The target is a cysteine-rich domain-containing protein from Desulfovibrionales, or possibly one domain of it.

Target sequence: MVAPMKMWADLFRQGRLKLKKHFHKEPATFQDSCNFIRNAGHFEDSRLLLRHVAADFREMHPHGNHTYCCGSGGGHGLMSEYKQKRLATAKAKAECIRATGAEVAVVACHNCEDGIRDGLKAFDVPAQVHLFSGYLAEAVDLD

Starting binder sequence: SMNMIIRKARRLAKRVSKKIIKKYGKEAFKYLTDEDIYEMSFIMVAVEPNDLDKAEKLVMEYIDN

Predicted complex (target, then binder):
Amino acid sequence: MVAPMKMWADLFRQGRLKLKKHFHKEPATFQDSCNFIRNAGHFEDSRLLLRHVAADFREMHPHGNHTYCCGSGGGHGLMSEYKQKRLATAKAKAECIRATGAEVAVVACHNCEDGIRDGLKAFDVPAQVHLFSGYLAEAVDLD
Amino acid sequence: SMNMIIRKARRLAKRVSKKIIKKYGKEAFKYLTDEDIYEMSFIMVAVEPNDLDKAEKLVMEYIDN
């Protein structure tokens, strides 16, 4: 699943989706989706939402157009050559997340969620992984 | 109220899951968990709390893109 940030951000800008400011207190970082980041509008849309709901948002390096993929792209556990490439990419991403000091890594898509969670466990990075839709849902303001 | 929104979100998630199966088959659930569908449904019920049909259209539009 891929989450089009434009819909969430538009609803937020229109006041139709109300979100509690700085609801999430833990230091958080964000894994840009390879599929979305090629669109500059998706970057701005995600950051609008993240900076609103996260009290301590930290960009990982690299991020945006230069980000490493999550380590799950094109990888199936059925092919050993993909396993080696997937592990190297996952290690690089895990170390990017470690460098931020974030306690939460927010991810844009479900495939990235699993890959990053596995990588953080494999390389002993203590951050928790949250799907972006769940991260937003927790901050929804019903008043 | 929160309880009403939660109840509506659970109803919408069930409706959306059935539509996903009909349109995309059960294979879609390799990529969309029950939790994902509930979270999307909860957000869209919060956007359209008094019109579950509109909330459903928003969720399906999100999934279809």
């Amino acid at each position: 699943m891929v989450a089009p940030m434009k819909m969430w951000a538009d609803l937020f800008r229109q006041g139709r989706l109300k979100l509690k400011k700085h609801f999430h207190k833990e230091p958080a970082t964000f894994q840009d989706s390879c599929n979305f980041i090629r669109n500059a509008g998706h970057f701005e849309d995600s950051r609008l939402l993240l900076r609103h709901v996260a009290a301590d948002f930290r960009e990982m390096h690299p991020h945006g157009n230069h980000t490493y993929c999550c380590g799950s792209g094109g990888g199936h556990g059925l092919m050993s050559e993909y396993k080696q490439k997937r592990l190297a990419t996952a290690k690089a991403k895990a170390e990017c997340i470690r460098a931020t000091g974030a306690e939460v890594a927010v991810v844009a898509c479900h495939n990235c969620e699993d890959g990053i969670r596995d990588g953080l466990k494999a390389f002993d990075v203590p951050a928790q992984v949250h799907l972006f839709s769940g991260y937003l849902a927790e901050a929804v303001d019903l008043d | 109220s929160m309880n009403m929104i939660i109840r509506k979100a659970r109803r919408l998630a069930k409706r959306v899951s059935k539509k996903i199966i009909k349109k995309y088959g059960k294979e879609a659930f390799k990529y969309l968990t029950d939790e994902d569908i509930y979270e999307m449904s909860f957000i869209m019920v919060a956007v359209e709390p008094n019109d579950l049909d509109k909330a459903e259209k928003l969720v399906m539009e999100y999934i279809d893109n």

All structures and binding outcomes here come from a model, and none has been measured.

The first candidate makes the replacements E39A/M44A in the starting binder's third helix, and predicted binding is much stronger. Binder E39 lies against the target's S133, G134 and A137 and hydrogen-bonds to the G134 backbone, whereas A39 rests on target W8. Binder M44 covers target M7, W8 and L11, while A44 only grazes M7.

The binder also repositions. Its D36 and M40 reach target P4, and M40 meets M7, while binder I43, V47 and E61 lose target A137, L11 and M7, respectively. Shorter side chains may let the helix settle more comfortably against this largely nonpolar surface, though the candidate cannot separate the two replacements. It becomes the parent, the design on which further replacements are made.

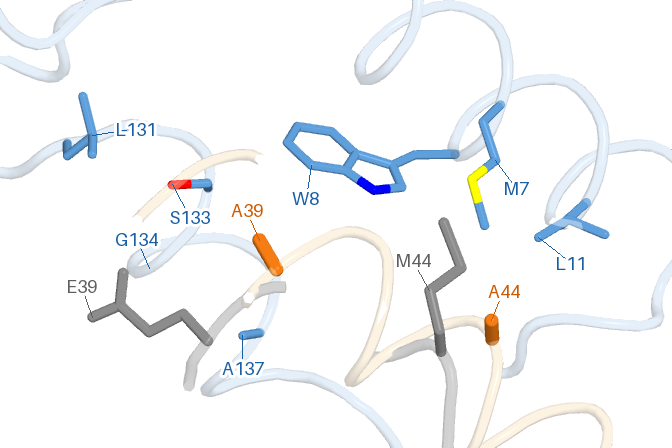
E39A/M44A near target M7, W8, L11, S133, G134 and A137, with old side chains gray, new ones orange and target residues blue. These views use one predicted model apiece and draw its polar contacts as dashes; the text counts only contacts that most of the models share.

With V47I/V59Y, predicted binding is about the same as the parent's. Binder I47 meets the target's loop residues R16 and L17 just as valine does, and Y59, in the fourth helix, loses valine's faint touch on target M7. The binder shifts, trading contacts with target P4 and M7 for a hydrogen bond from its D36 to target S133, and bringing its E35 near the like-charged target E113. The rearrangement yields no net benefit, and the parent stays.

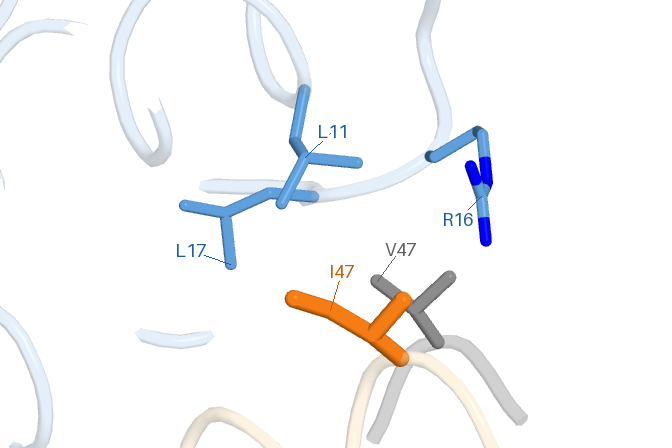
V47I beside target L11, R16 and L17.

I6R, in the binder's first helix, gives a candidate that is more likely to bind, by the model. Neither isoleucine nor arginine makes lasting contact with the target here. Elsewhere, binder F42 gains target W8 and binder I43 gains M7, while A39 leaves W8. The effect is presumably indirect, and the contacts do not reveal its cause. R6 is carried forward.

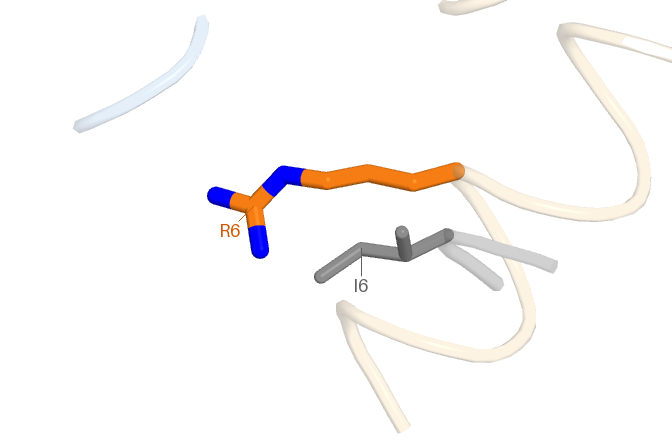
I6R, with no target residue near enough to be drawn.

A44M restores the binder's original methionine, and predicted binding becomes much weaker. M44 lies against target M7 and L11, where alanine hardly reaches M7. However, binder D36, F42 and I43 lose their contacts with target P4, W8 and M7, respectively, and binder K54 approaches the similarly positive target R16. New contacts with target S133 and L136 do not compensate. This reversal isolates position 44 and suggests that a long side chain there props the helix out of its preferred position, even though its hydrophobic chemistry matches the surface. A44 stays.

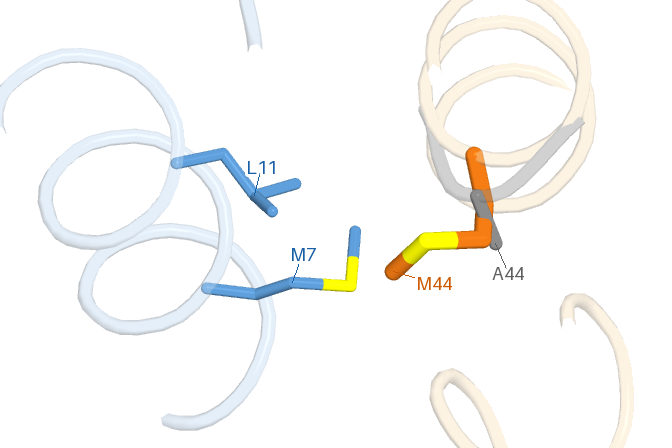
A44M next to target M7 and L11.

Predicted binding is stronger with I43P, in the binder's third helix. Isoleucine contacts target M7 and W8, whereas proline keeps only W8, and the backbone of binder A39 gains a hydrogen bond to W8. Proline lacks the amide hydrogen that would normally bond to the carbonyl four residues earlier in a helix. A plausible inference is that P43 frees the A39 carbonyl for the tryptophan's indole NH while offering a compact nonpolar surface to its ring. This candidate becomes the parent.

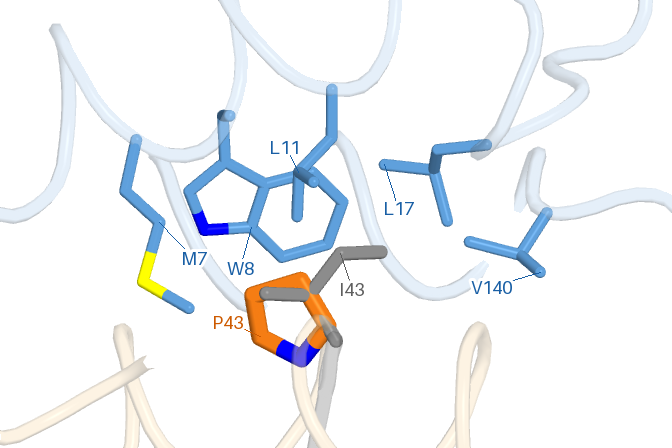
I43P among target M7, W8, L11, L17 and V140.

L58M, in the binder's fourth helix, leaves predicted binding essentially unchanged. Both side chains lie against target M7 and L11. This hydrophobic patch seems to accept a branched leucine or a flexible methionine of similar size, and the parent keeps L58.

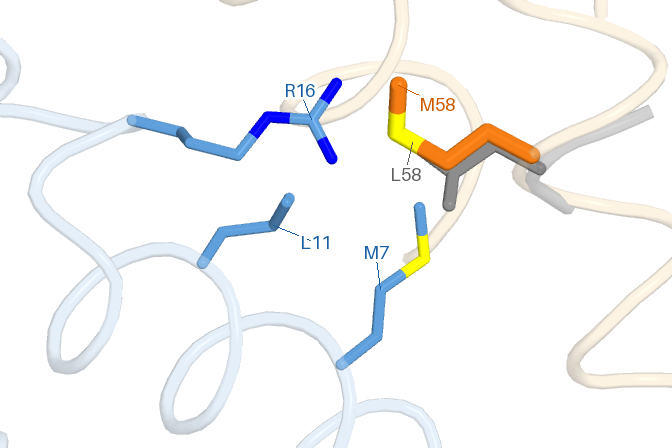
L58M near target M7, L11 and R16.

The F42L candidate is about as likely to bind as the parent, by the model. In the binder's third helix, F42 spans target W8 and A137, while the smaller leucine reaches only W8. Binder M2 moves from target L142 to A137, perhaps making up the difference. An aromatic ring appears unnecessary beside W8, but F42 is retained.

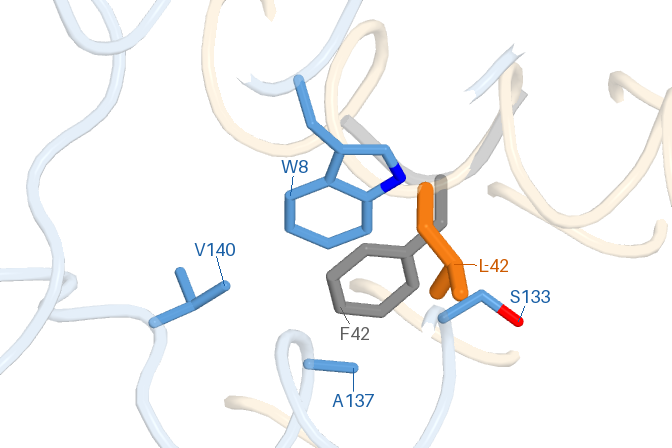
F42L with target W8, S133, A137 and V140.

For L32W, in the loop before the binder's third helix, predicted binding holds steady. Leucine touches target M1, and tryptophan extends that contact to A3. The extra surface lies at the target's N-terminus, which may be too exposed to reward a larger side chain. The replacement is not kept.

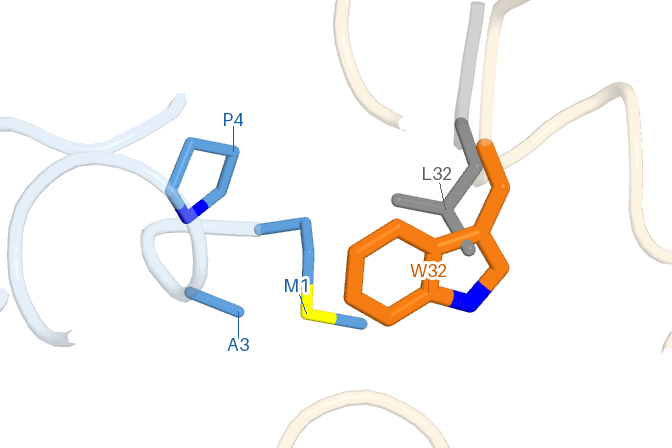
L32W beside target M1, A3 and P4.

V59I makes no appreciable difference to predicted binding. Valine and isoleucine at this fourth-helix position of the binder both just brush target M7, so the added carbon finds little to cover. The parent keeps V59.

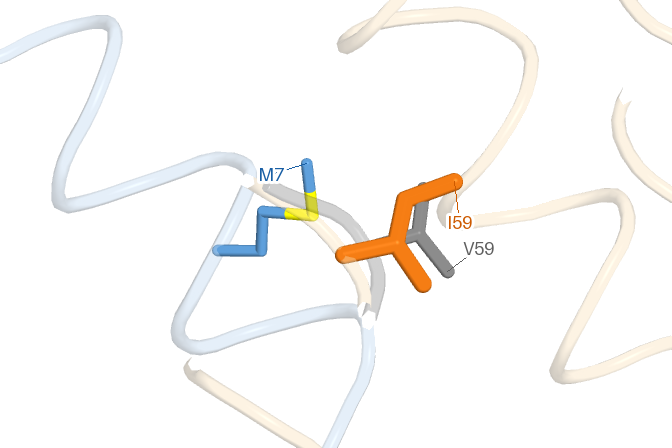
V59I near target M7.

The next candidate carries I5V/E48Q, and predicted binding stays level. Valine in the binder's first helix preserves isoleucine's contact with target L142. In the loop after the third helix, binder E48 forms a salt bridge with target R16, which the neutral glutamine scarcely touches. The charge pair appears dispensable, although the two replacements could mask each other. Neither is carried forward.

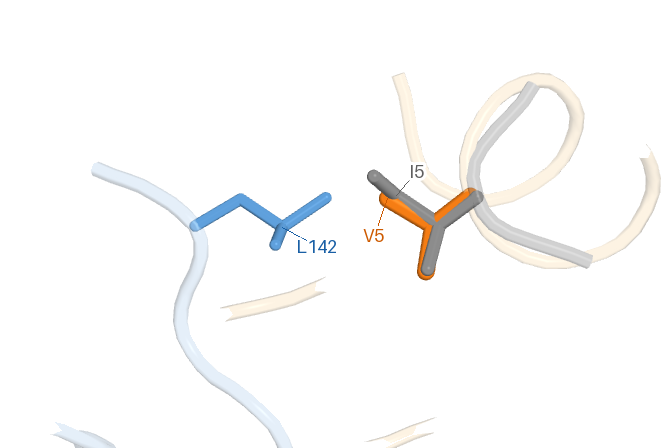
I5V next to target L142.

With S1A, the binder is neither more nor less likely to bind, by the model. Serine and alanine at its N-terminus both make only glancing contact with target L142, so removing the hydroxyl changes little. The parent remains as it is.

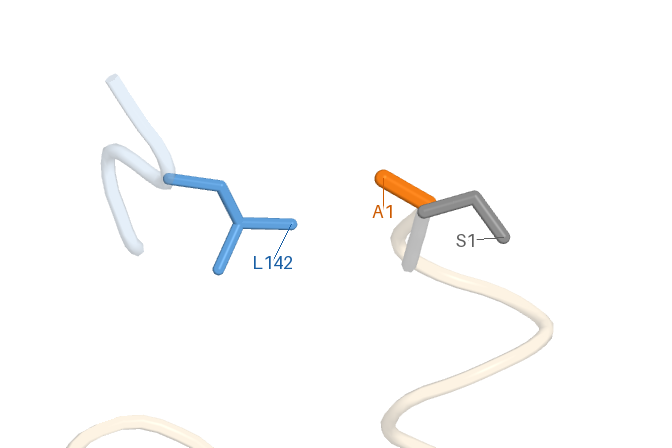
S1A next to target L142.

E48V leaves predicted binding close to the parent's. The binder again loses its salt bridge with target R16, and valine hardly reaches the arginine. With no accompanying replacement, this is clearer evidence that the bridge adds little, perhaps because water competes well for charges on these loops. E48 stays.

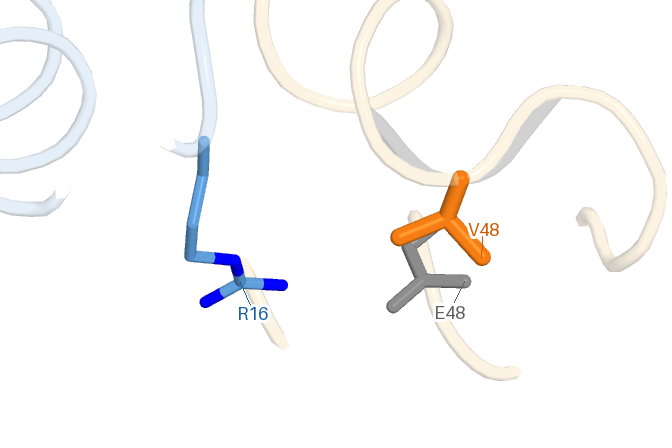
E48V facing target R16.

Predicted binding is much the same after Y62L, in the binder's fourth helix. Tyrosine lies along target K6, M7 and D10 and hydrogen-bonds to D10. Leucine cannot make that bond, but it keeps K6 and M7 and adds target V2. Binder V59 closes on M7, while binder L58 loses M7 and L11 and binder L32 loses target M1. This edge of the interface seems to allow more than one arrangement, and the parent keeps Y62.

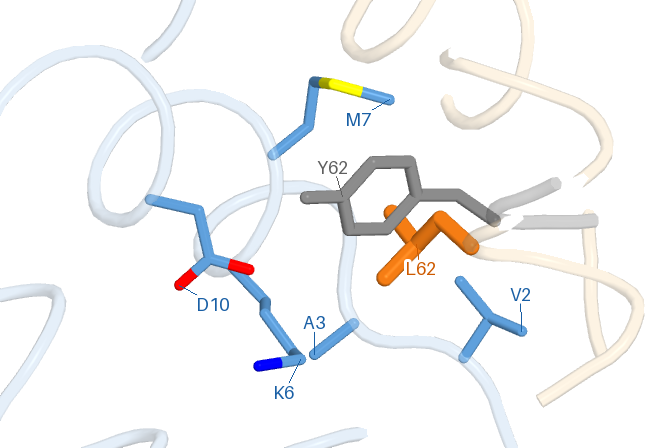
Y62L along target V2, K6, M7 and D10.

F42M produces no real change in predicted binding. Like the binder's phenylalanine, methionine contacts target W8, but it reaches S133 instead of A137. Binder M2 exchanges target L142 for A137 and E138, and binder I5 gains V140, while the E48 salt bridge and the contact of binder Y62 with target K6 disappear. All three side chains tried at position 42 are hydrophobic and reach W8, which may explain their similar outcomes. F42 remains.

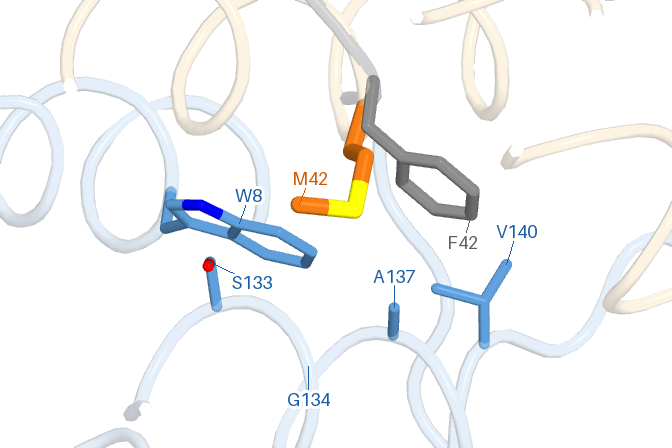
F42M near target W8, S133, A137 and V140.

The E35D/P43N candidate, with both replacements in the binder's third helix, is less likely to bind, by the model. Binder D35 keeps glutamate's contact with target H110 and adds a hydrogen bond to it. N43 touches target M7 as well as W8, but the bond between the binder's A39 backbone and W8 is lost, as is the contact of binder L58 with target L11. Asparagine restores the backbone NH and puts a polar group against nonpolar residues. That fits the proposed role of proline, although a cost from D35 cannot be excluded. The parent is unchanged.

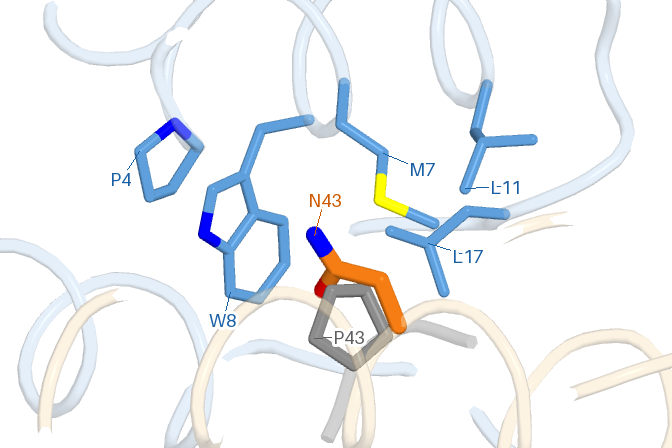
P43N among target P4, M7, W8, L11 and L17.

S1V/A39L makes predicted binding much weaker. Binder V1 sits more firmly on target L142 than serine does. Binder L39 keeps alanine's contact with target P4 and reaches the strand residue L131, but its backbone no longer bonds to W8. Binder L32 loses target M1 and the E48 salt bridge breaks, while binder M2 moves to target A137 and E138 and binder E35 bonds to the backbone of target H110. Crowding at position 39 is the likelier cause, since it is central and the starting design also has a larger residue there, but neither replacement is tested alone. Both are dropped.

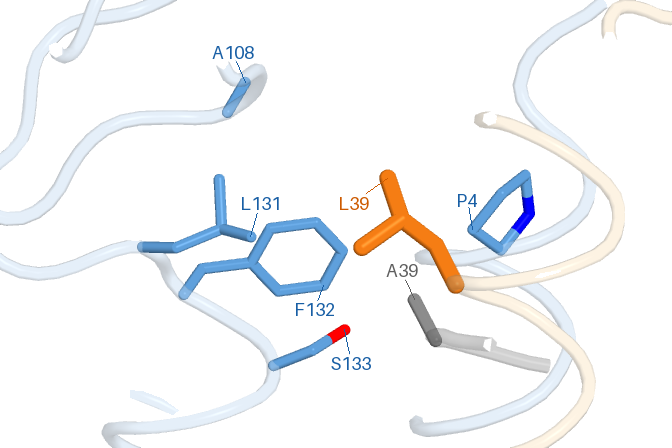
A39L near target P4, A108, L131, F132 and S133.

The best design overall is the standing parent, with I6R/E39A/I43P/M44A. Its predicted binding is much stronger than the starting binder's, and the model is confident in its interface.

Final binder sequence: SMNMIRRKARRLAKRVSKKIIKKYGKEAFKYLTDEDIYAMSFPAVAVEPNDLDKAEKLVMEYIDN

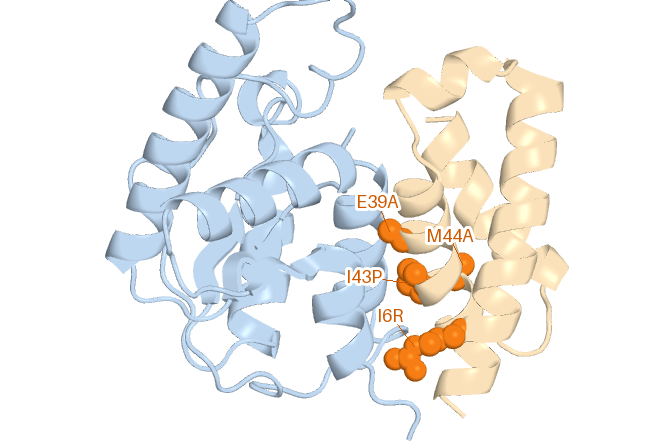
The whole final complex, with the target pale blue, the binder pale orange and side chains that differ from the start as orange spheres.

The predictions favor a binder whose third helix fits closely against the target's N-terminal helix, around P4, M7 and W8. Compact side chains suit the center. Alanine at binder position 44 has direct support, and proline at 43 appears to help by leaving the backbone of 39 free to bond to target W8. Alanine is also favored at 39, though that evidence comes from paired replacements. Arginine at binder position 6 helps without a steady target contact.

Around this center, the modelled interface is largely hydrophobic and more tolerant. Binder M40 covers target A3, P4 and M7, and is untested. Phenylalanine, leucine or methionine serves at binder position 42 against target W8, and leucine or methionine at 58 against M7 and L11. Binder V47 meets target L11, R16 and L17, while binder M2 and I5 cover the target's C-terminal loop. The salt bridge to target R16 and the hydrogen bond to target D10 can each be given up at little predicted cost.

The predictions argue against methionine at binder position 44 and, less certainly, against larger residues at 39 or asparagine at 43. Extra contact at the edges brings no predicted gain, and a side chain that touches more of the target is a poor trade if it disturbs the fit around target W8.